Biochemist: How does the starting nanobody sit on its target, a chalcone isomerase domain-containing protein from Pseudoalteromonas?

Target: MYKRQGNYSAGTHPIKFKLTYLRDFEAKEIVKATNEQWEHLGKKGLADKYDSKLLSIWPDIKKGDSLTLITNEQGMSTFYHNDEKIGEINEPQFSSDFLAIWLDKKTSEPKLRKQLLGN

Starting nanobody: DVQLVESGGGSVQAGGSLRLSCAASGKTSSLLIMGWFRQAPGKEREGVAAGIRYGGGTYYADSVKGRFTVSLDNAENTVYLQMNSLKPEDTALYYCAAADSIEVIEDGLFEWDYWGQGTQVTVSS

Computed backbone of the complex, before any changes:
Amino acid sequence: MYKRQGNYSAGTHPIKFKLTYLRDFEAKEIVKATNEQWEHLGKKGLADKYDSKLLSIWPDIKKGDSLTLITNEQGMSTFYHNDEKIGEINEPQFSSDFLAIWLDKKTSEPKLRKQLLGN
Amino acid sequence: DVQLVESGGGSVQAGGSLRLSCAASGKTSSLLIMGWFRQAPGKEREGVAAGIRYGGGTYYADSVKGRFTVSLDNAENTVYLQMNSLKPEDTALYYCAAADSIEVIEDGLFEWDYWGQGTQVTVSS
Repeated sequence: MYKRQGNYSAGTHPIKFKLTYLRDFEAKEIVKATNEQWEHLGKKGLADKYDSKLLSIWPDIKKGDSLTLITNEQGMSTFYHNDEKIGEINEPQFSSDFLAIWLDKKTSEPKLRKQLLGN
Repeated sequence: DVQLVESGGGSVQAGGSLRLSCAASGKTSSLLIMGWFRQAPGKEREGVAAGIRYGGGTYYADSVKGRFTVSLDNAENTVYLQMNSLKPEDTALYYCAAADSIEVIEDGLFEWDYWGQGTQVTVSS
């Protein structure tokens, strides 16, 4: 049994994470993409746990809108659409699982490298 | 606010190694990302390496991949850059950068919130 490399886990709070969209998306498309990324990371069962809540919180997105996650000191998540609060997820593991989509070393997003380093 | 202080720069011959350190102080508990940039005279500042705290990924410019290693000490709020197999073209002022929020824009660049004053690395032939 070899030692597992670390996976992303939110190690401190509060955290602010803002995602700005450059085209229109339906809320169900965003939930579907979220679940696909969780499957990519090997995080099973999260769709059953979160889909209904995410669909109740996340609006359809217009080009230029942002969706922002802010956590409190206990790790509980609040979402904002642009600057307007749209809902909460009071499960401390949620923020770690959601942020891992972009922050885990296993992410499939080479675009993050270009955004961080400019290359 | 957060202050970043770099150290470990200096002069080495080509093929040598240096280890840069950057210590963050102040309101550091919310920092998510720390990284390194460099600027040679007459050139634009370029990204070198970045690390996501708490088990996140590491990222490297192609020109340094395999030679440089970024690492983070989360307890000391410090990011390191181990630079091996140094070349004269690595000569630059090296800056530490950090961010306490992540803004992902589909086609944009990430904006780093905090910057150090830089430490000089000089690699002679």

Structural biologist: Its CDR3 pairs backbone to backbone with the target strand from K16 to T20. CDR2 lies along target residues 8 to 12, and the nanobody's Y59, F110 and W112 gather around target L116, in a helix. All structures and binding effects here are computed, with nothing measured experimentally. Numbering is sequential along each chain, without an antibody scheme, and residues are the nanobody's unless assigned to the target.

Biochemist: Y59 rests against target L112, R113 and L116. What does Y59→M do?

Structural biologist: Predicted binding is about the same, so tyrosine stays. Methionine trades target L112 for L117, perhaps an even hydrophobic exchange.

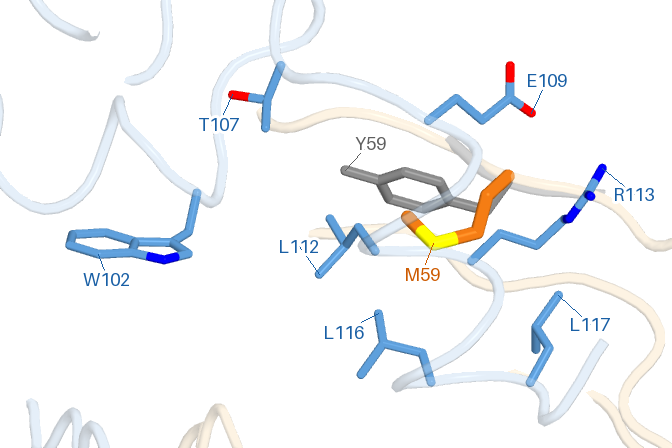
Y59→M near target L112, R113, L116 and L117, with the old side chain gray, the new orange and the target blue. The close-ups each come from a single predicted structure, whose polar contacts are dashed; the text goes by what most predictions agree on, which may be fewer bonds.

Biochemist: And Y54→F + D107→G? Y54 touches target G11 and T12 and bonds to S9 through the backbone; D107 touches target L22.

Structural biologist: The prediction hardly moves, and neither is kept. Phenylalanine preserves those contacts and glycine has no steady partner, suggesting the hydroxyl and aspartate add little.

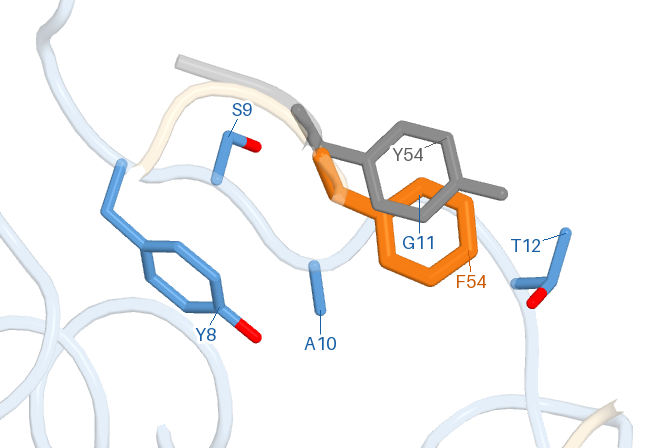
Y54→F beside target S9, G11 and T12.

Biochemist: V104 pairs with the backbone of target K18 and T20 and contacts F17 and L19. What about V104→I?

Structural biologist: It is predicted to improve binding and becomes the working design. Isoleucine also reaches target W102, probably filling spare hydrophobic space.

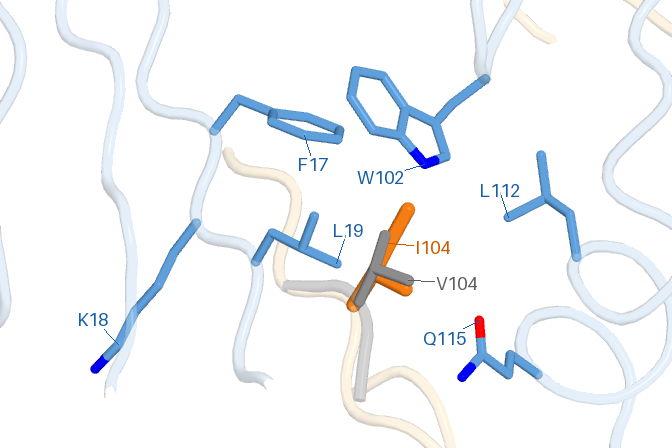
V104→I among target F17, L19 and W102.

Biochemist: How about I33→V + E106→D? I33 meets target L116, while E106 touches target L22 and bonds to its backbone.

Structural biologist: Modelled binding is essentially unchanged, so both are dropped. Valine only grazes target L116, possibly offsetting aspartate's new backbone bond with target T20 and salt bridge to K111.

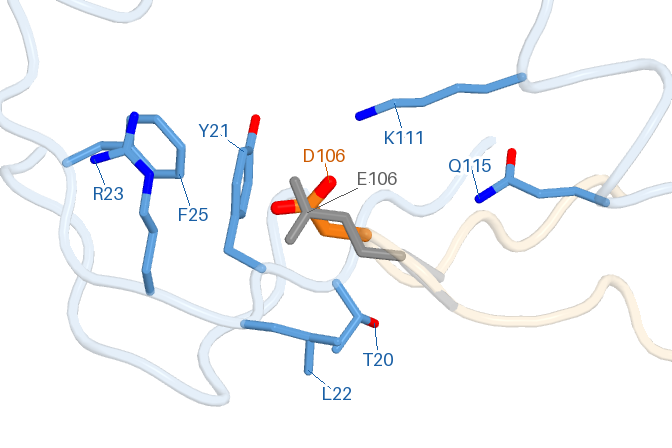
E106→D near target T20, L22 and K111.

Biochemist: Y59 lies on the helix, and I105 contacts target T20 and bonds to Q115. What of Y59→W + I105→L?

Structural biologist: That mutant is predicted to impair binding and is set aside. Both positions keep their partners, but F110 loses its packing against target Q115. The new shapes may disturb that neighborhood.

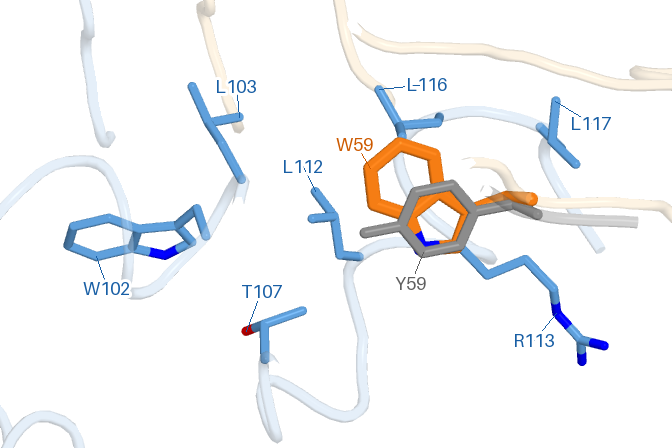
Y59→W beside target L112, R113 and L116.

Biochemist: And Y54→S + I105→V, changing the ring on target G11 and T12 and the side chain on T20?

Structural biologist: Together they are predicted to improve binding, and both carry forward. Serine keeps only the backbone bond to target S9, valine adds target L22, and E103 gains a salt bridge to target K16. Smaller residues may seat the loops better, though neither gets individual credit.

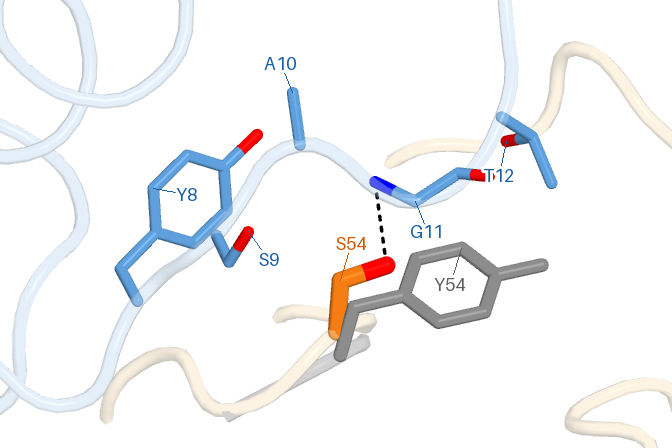
Y54→S alongside target S9, G11 and T12.

Biochemist: V105 now touches target T20 and L22; E106 touches target L22 and pairs with R23's charge. What does V105→I + E106→D give?

Structural biologist: It is predicted to impair binding, so the working design stands. Both residues contact only target L22, and E103's bridge to target K16 disappears. Those lost links plausibly explain it.

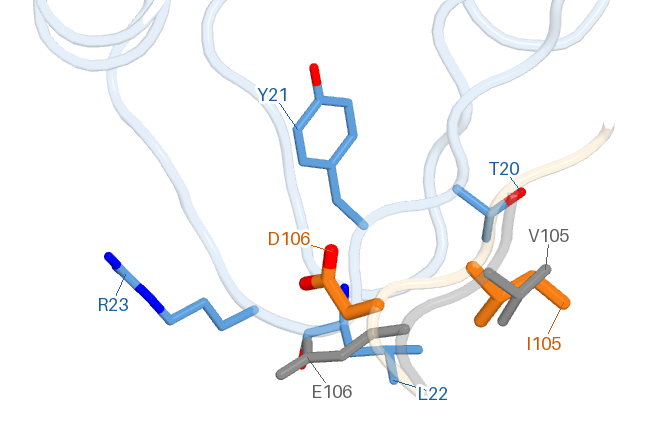
V105→I + E106→D near target T20, L22 and R23.

Biochemist: What about G55→S + I104→Q? G55 skims target N7, Y8 and K105; I104 nestles among target F17, L19 and W102.

Structural biologist: The pair is predicted to impair binding and is discarded. Serine bonds to target L103's backbone. Glutamine preserves strand pairing but loses the hydrophobic contacts, a likely cost, although other contacts shift too.

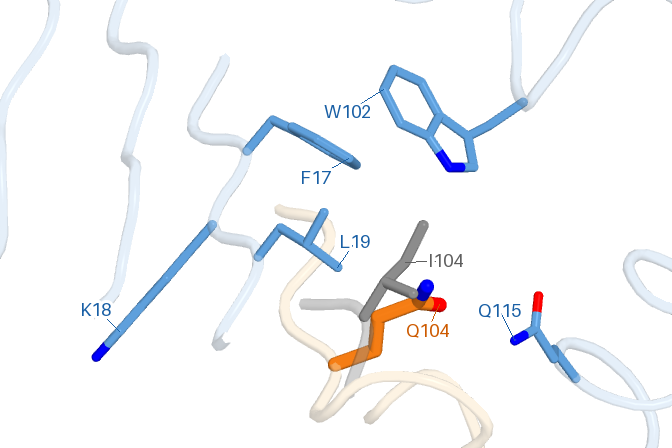
I104→Q among target F17, L19 and W102.

Biochemist: L32 leans on target I15, and G57 shares a backbone bond with target L103. How does L32→Q + G57→N fare?

Structural biologist: It is predicted to improve binding greatly, and both join the working design. Glutamine still touches target I15 and hydrogen-bonds to the backbone of P14 and K16; asparagine bonds to target L103's backbone. Amides probably suit exposed backbone, but CDR2 also rearranges, so the credit cannot be divided.

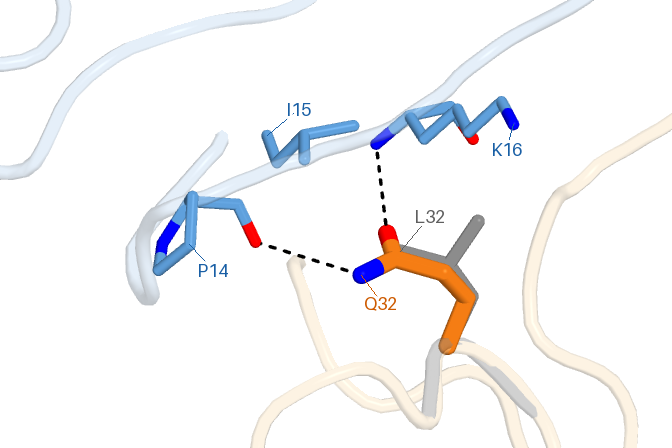
L32→Q by target P14, I15 and K16, with the old binder overlaid on the new pose.

Biochemist: And I33→V + S101→A? I33 now only brushes target L116, and S101 lies against target K16.

Structural biologist: This mutant is predicted to improve binding and is adopted. Both contacts persist, while S54 loses a bond to target G11, so the contacts don't explain the gain.

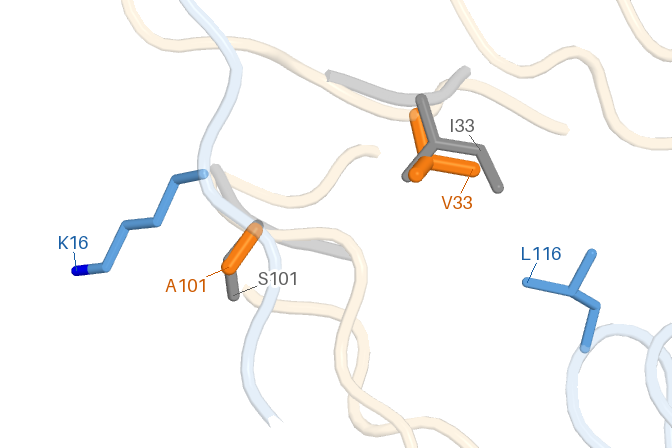
I33→V + S101→A with target L116 and K16.

Biochemist: G55 is just within reach of target Y8 and S9. What happens with G55→L?

Structural biologist: Little changes in predicted binding, so glycine remains. Leucine contacts target Y8 and L103, but Q32 and T58 lose hydrogen bonds, perhaps cancelling the gains.

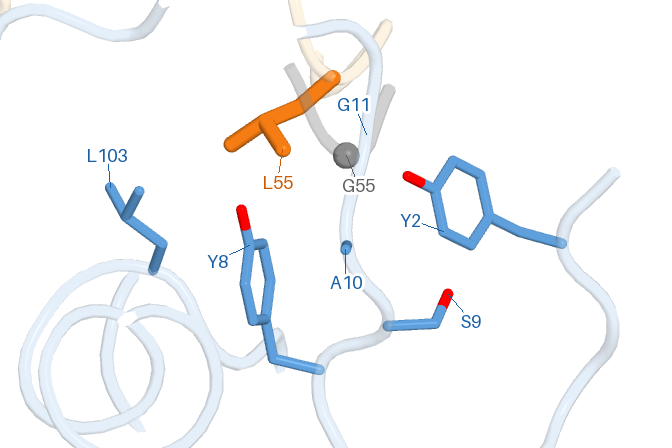
G55→L near target Y8, S9 and L103.

Biochemist: What of I102→M + I104→P? Both isoleucines pair with the strand and touch target F17, with I102 also meeting target L103.

Structural biologist: They are predicted to impair binding severely, and neither stays. Methionine keeps its partners, but proline loses target L19 and the bonds to K18 and T20. Lacking a backbone NH, it probably interrupts strand pairing.

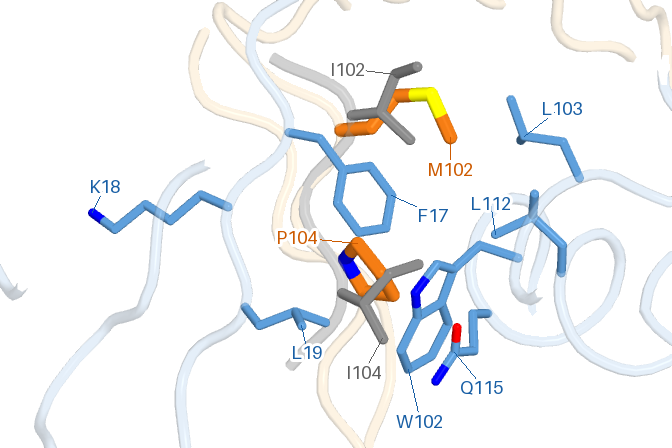
I102→M + I104→P around target F17, K18, W102 and L103.

Biochemist: Q32 bonds to the backbone of target P14 and K16. What about Q32→Y?

Structural biologist: That alone is predicted to impair binding sharply, so glutamine stays. Tyrosine lies against target I15 and K16 without those bonds, suggesting packing cannot replace them.

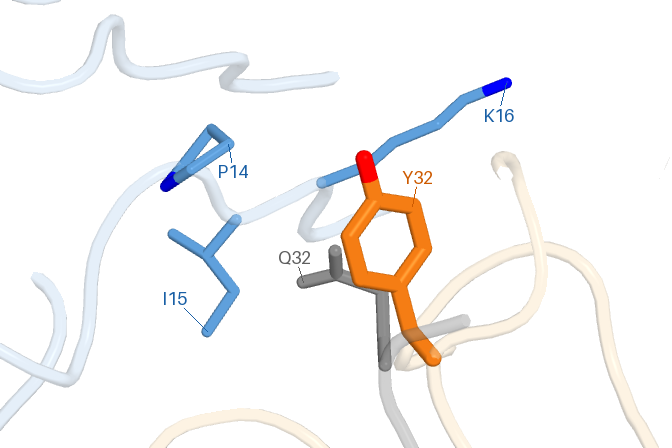
Q32→Y beside target P14, I15 and K16.

Biochemist: And I104→L + V105→P? I104 occupies its hydrophobic pocket, while V105 contacts target T20, L22 and Q115.

Structural biologist: The mutant is predicted to impair binding heavily and is dropped. It cannot be placed reliably, so its contacts are unknown. Proline might distort the paired segment, but leucine could contribute.

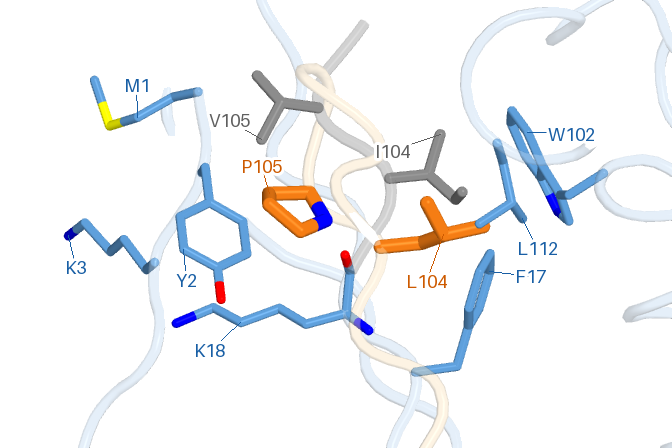
I104→L + V105→P with target F17, K18 and W102.

Biochemist: R53 touches target T12, and I102 spans target F17 and L103. What does R53→H + I102→V do?

Structural biologist: It is predicted to impair binding, leaving the working design as it was. Histidine has no stable contact and valine falls short of target L103; either loss could matter.

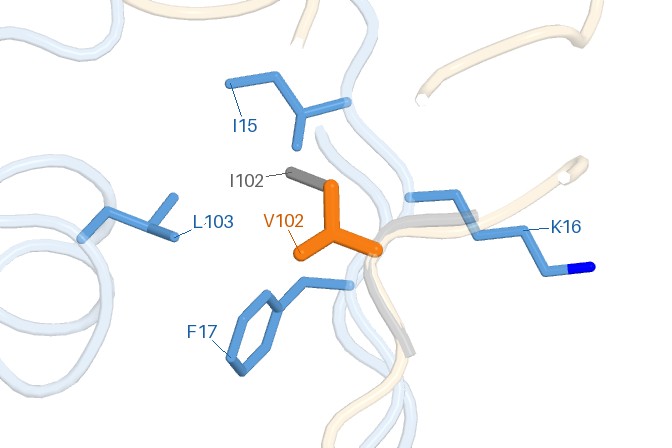
I102→V near target F17 and L103.

Biochemist: How about I102→L + E106→W, altering that same isoleucine and the glutamate on target L22?

Structural biologist: These are predicted to impair binding strongly and are left out. Leucine retains its partners, while tryptophan moves onto target Y21 and W102, and T58 loses its bond to target K105. Altered shape or bulk may strain the fit, but the contacts give no clear cause.

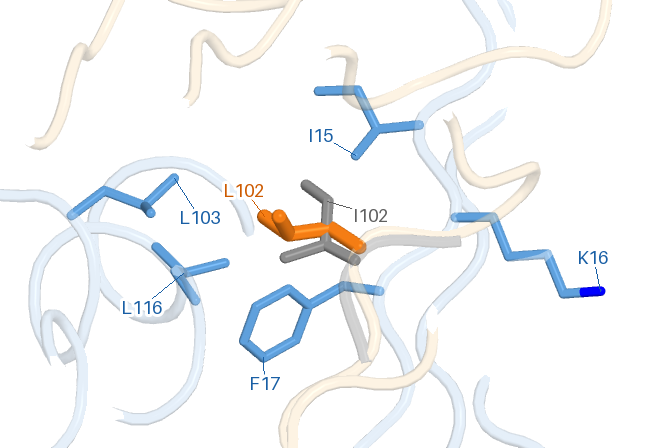
I102→L by target K16, F17 and L103.

Biochemist: And Q32→S + E103→D? Q32 engages target P14, I15 and K16, and E103 lies along target K18.

Structural biologist: This combination is predicted to impair binding greatly, so neither is retained. Aspartate gains a salt bridge to target K18 and a bond to T20, but serine holds only target K16. I102 and I104 lose target L103 and W102, respectively, hinting that the shorter residues shift CDR3.

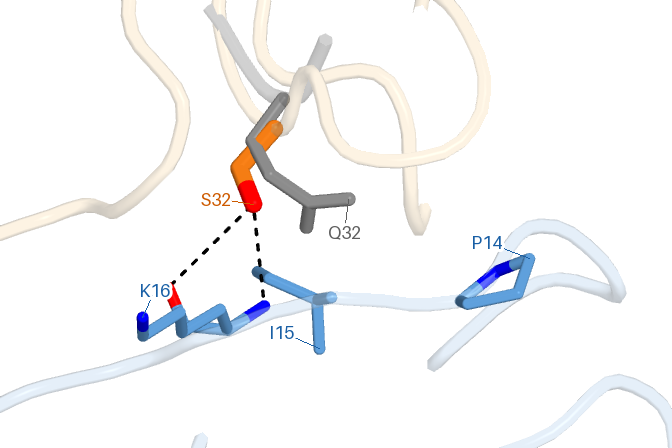
Q32→S next to target P14, I15 and K16.

Biochemist: What about G55→N + L109→K + F110→V? G55 grazes target Y8 and S9, and L109 skims target K114, Q115 and G118. F110 touches target L116 and shares a backbone bond with Q115.

Structural biologist: The trio is predicted to improve binding and is kept. Asparagine makes faint contacts, lysine has no steady one, and valine rests on target Q115. Elsewhere, A50 reaches target L116, S54 pairs with target T12, and K65 is no longer close to target R113. Resettling and reduced charge repulsion may help, though no mutation is isolated.

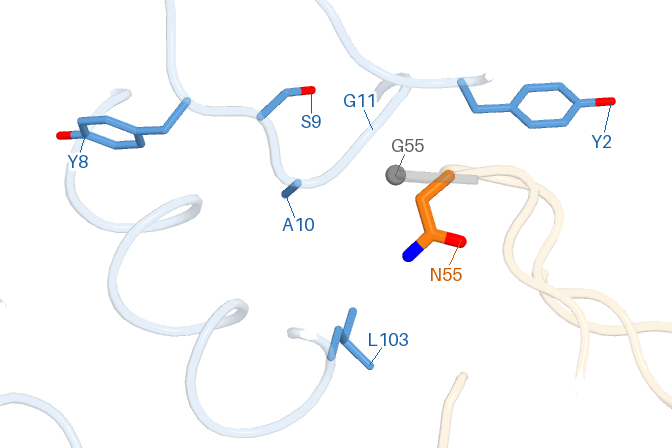
G55→N near target A10, G11 and L103.

Biochemist: Which design comes out best overall?

Structural biologist: That one, predicted to bind far better than the start. It carries L32→Q + I33→V + Y54→S + G55→N + G57→N + S101→A + V104→I + I105→V + L109→K + F110→V.

Its sequence: DVQLVESGGGSVQAGGSLRLSCAASGKTSSLQVMGWFRQAPGKEREGVAAGIRSNGNTYYADSVKGRFTVSLDNAENTVYLQMNSLKPEDTALYYCAAADAIEIVEDGKVEWDYWGQGTQVTVSS

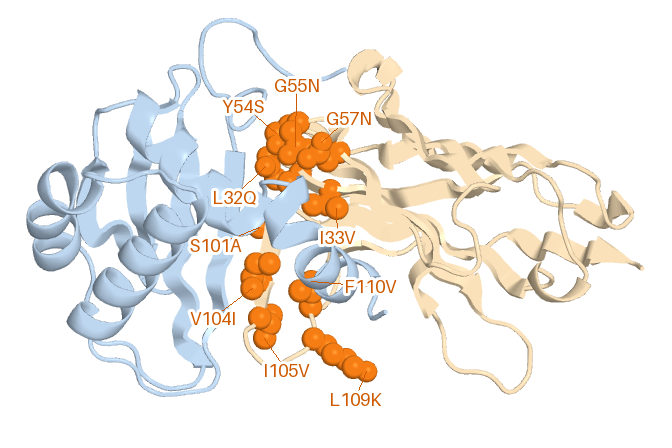
The final complex, with the target pale blue, the binder pale orange and side chains differing from the start as orange spheres.

Biochemist: So what does this target want from a binder?

Structural biologist: The predictions favor a CDR3 paired with target K16 to T20, with isoleucines at 102 and 104 covering target F17, L19, W102 and L103, and a compact valine at 105. They favor glutamine at 32, apparently long and polar enough to bond with the backbone of target P14 and K16. Aromatic Y59 and W112 cover target L116, while framework G47 bonds to target L117 and N119. Position 54 can be small and polar.

They disfavor tyrosine at 32. Judging from combined mutations, they also argue against serine there, proline at 104 or 105, a polar side chain at 104, and replacing I102. Added contacts bring no dependable predicted gain when backbone bonds or hydrophobic fit are lost in exchange.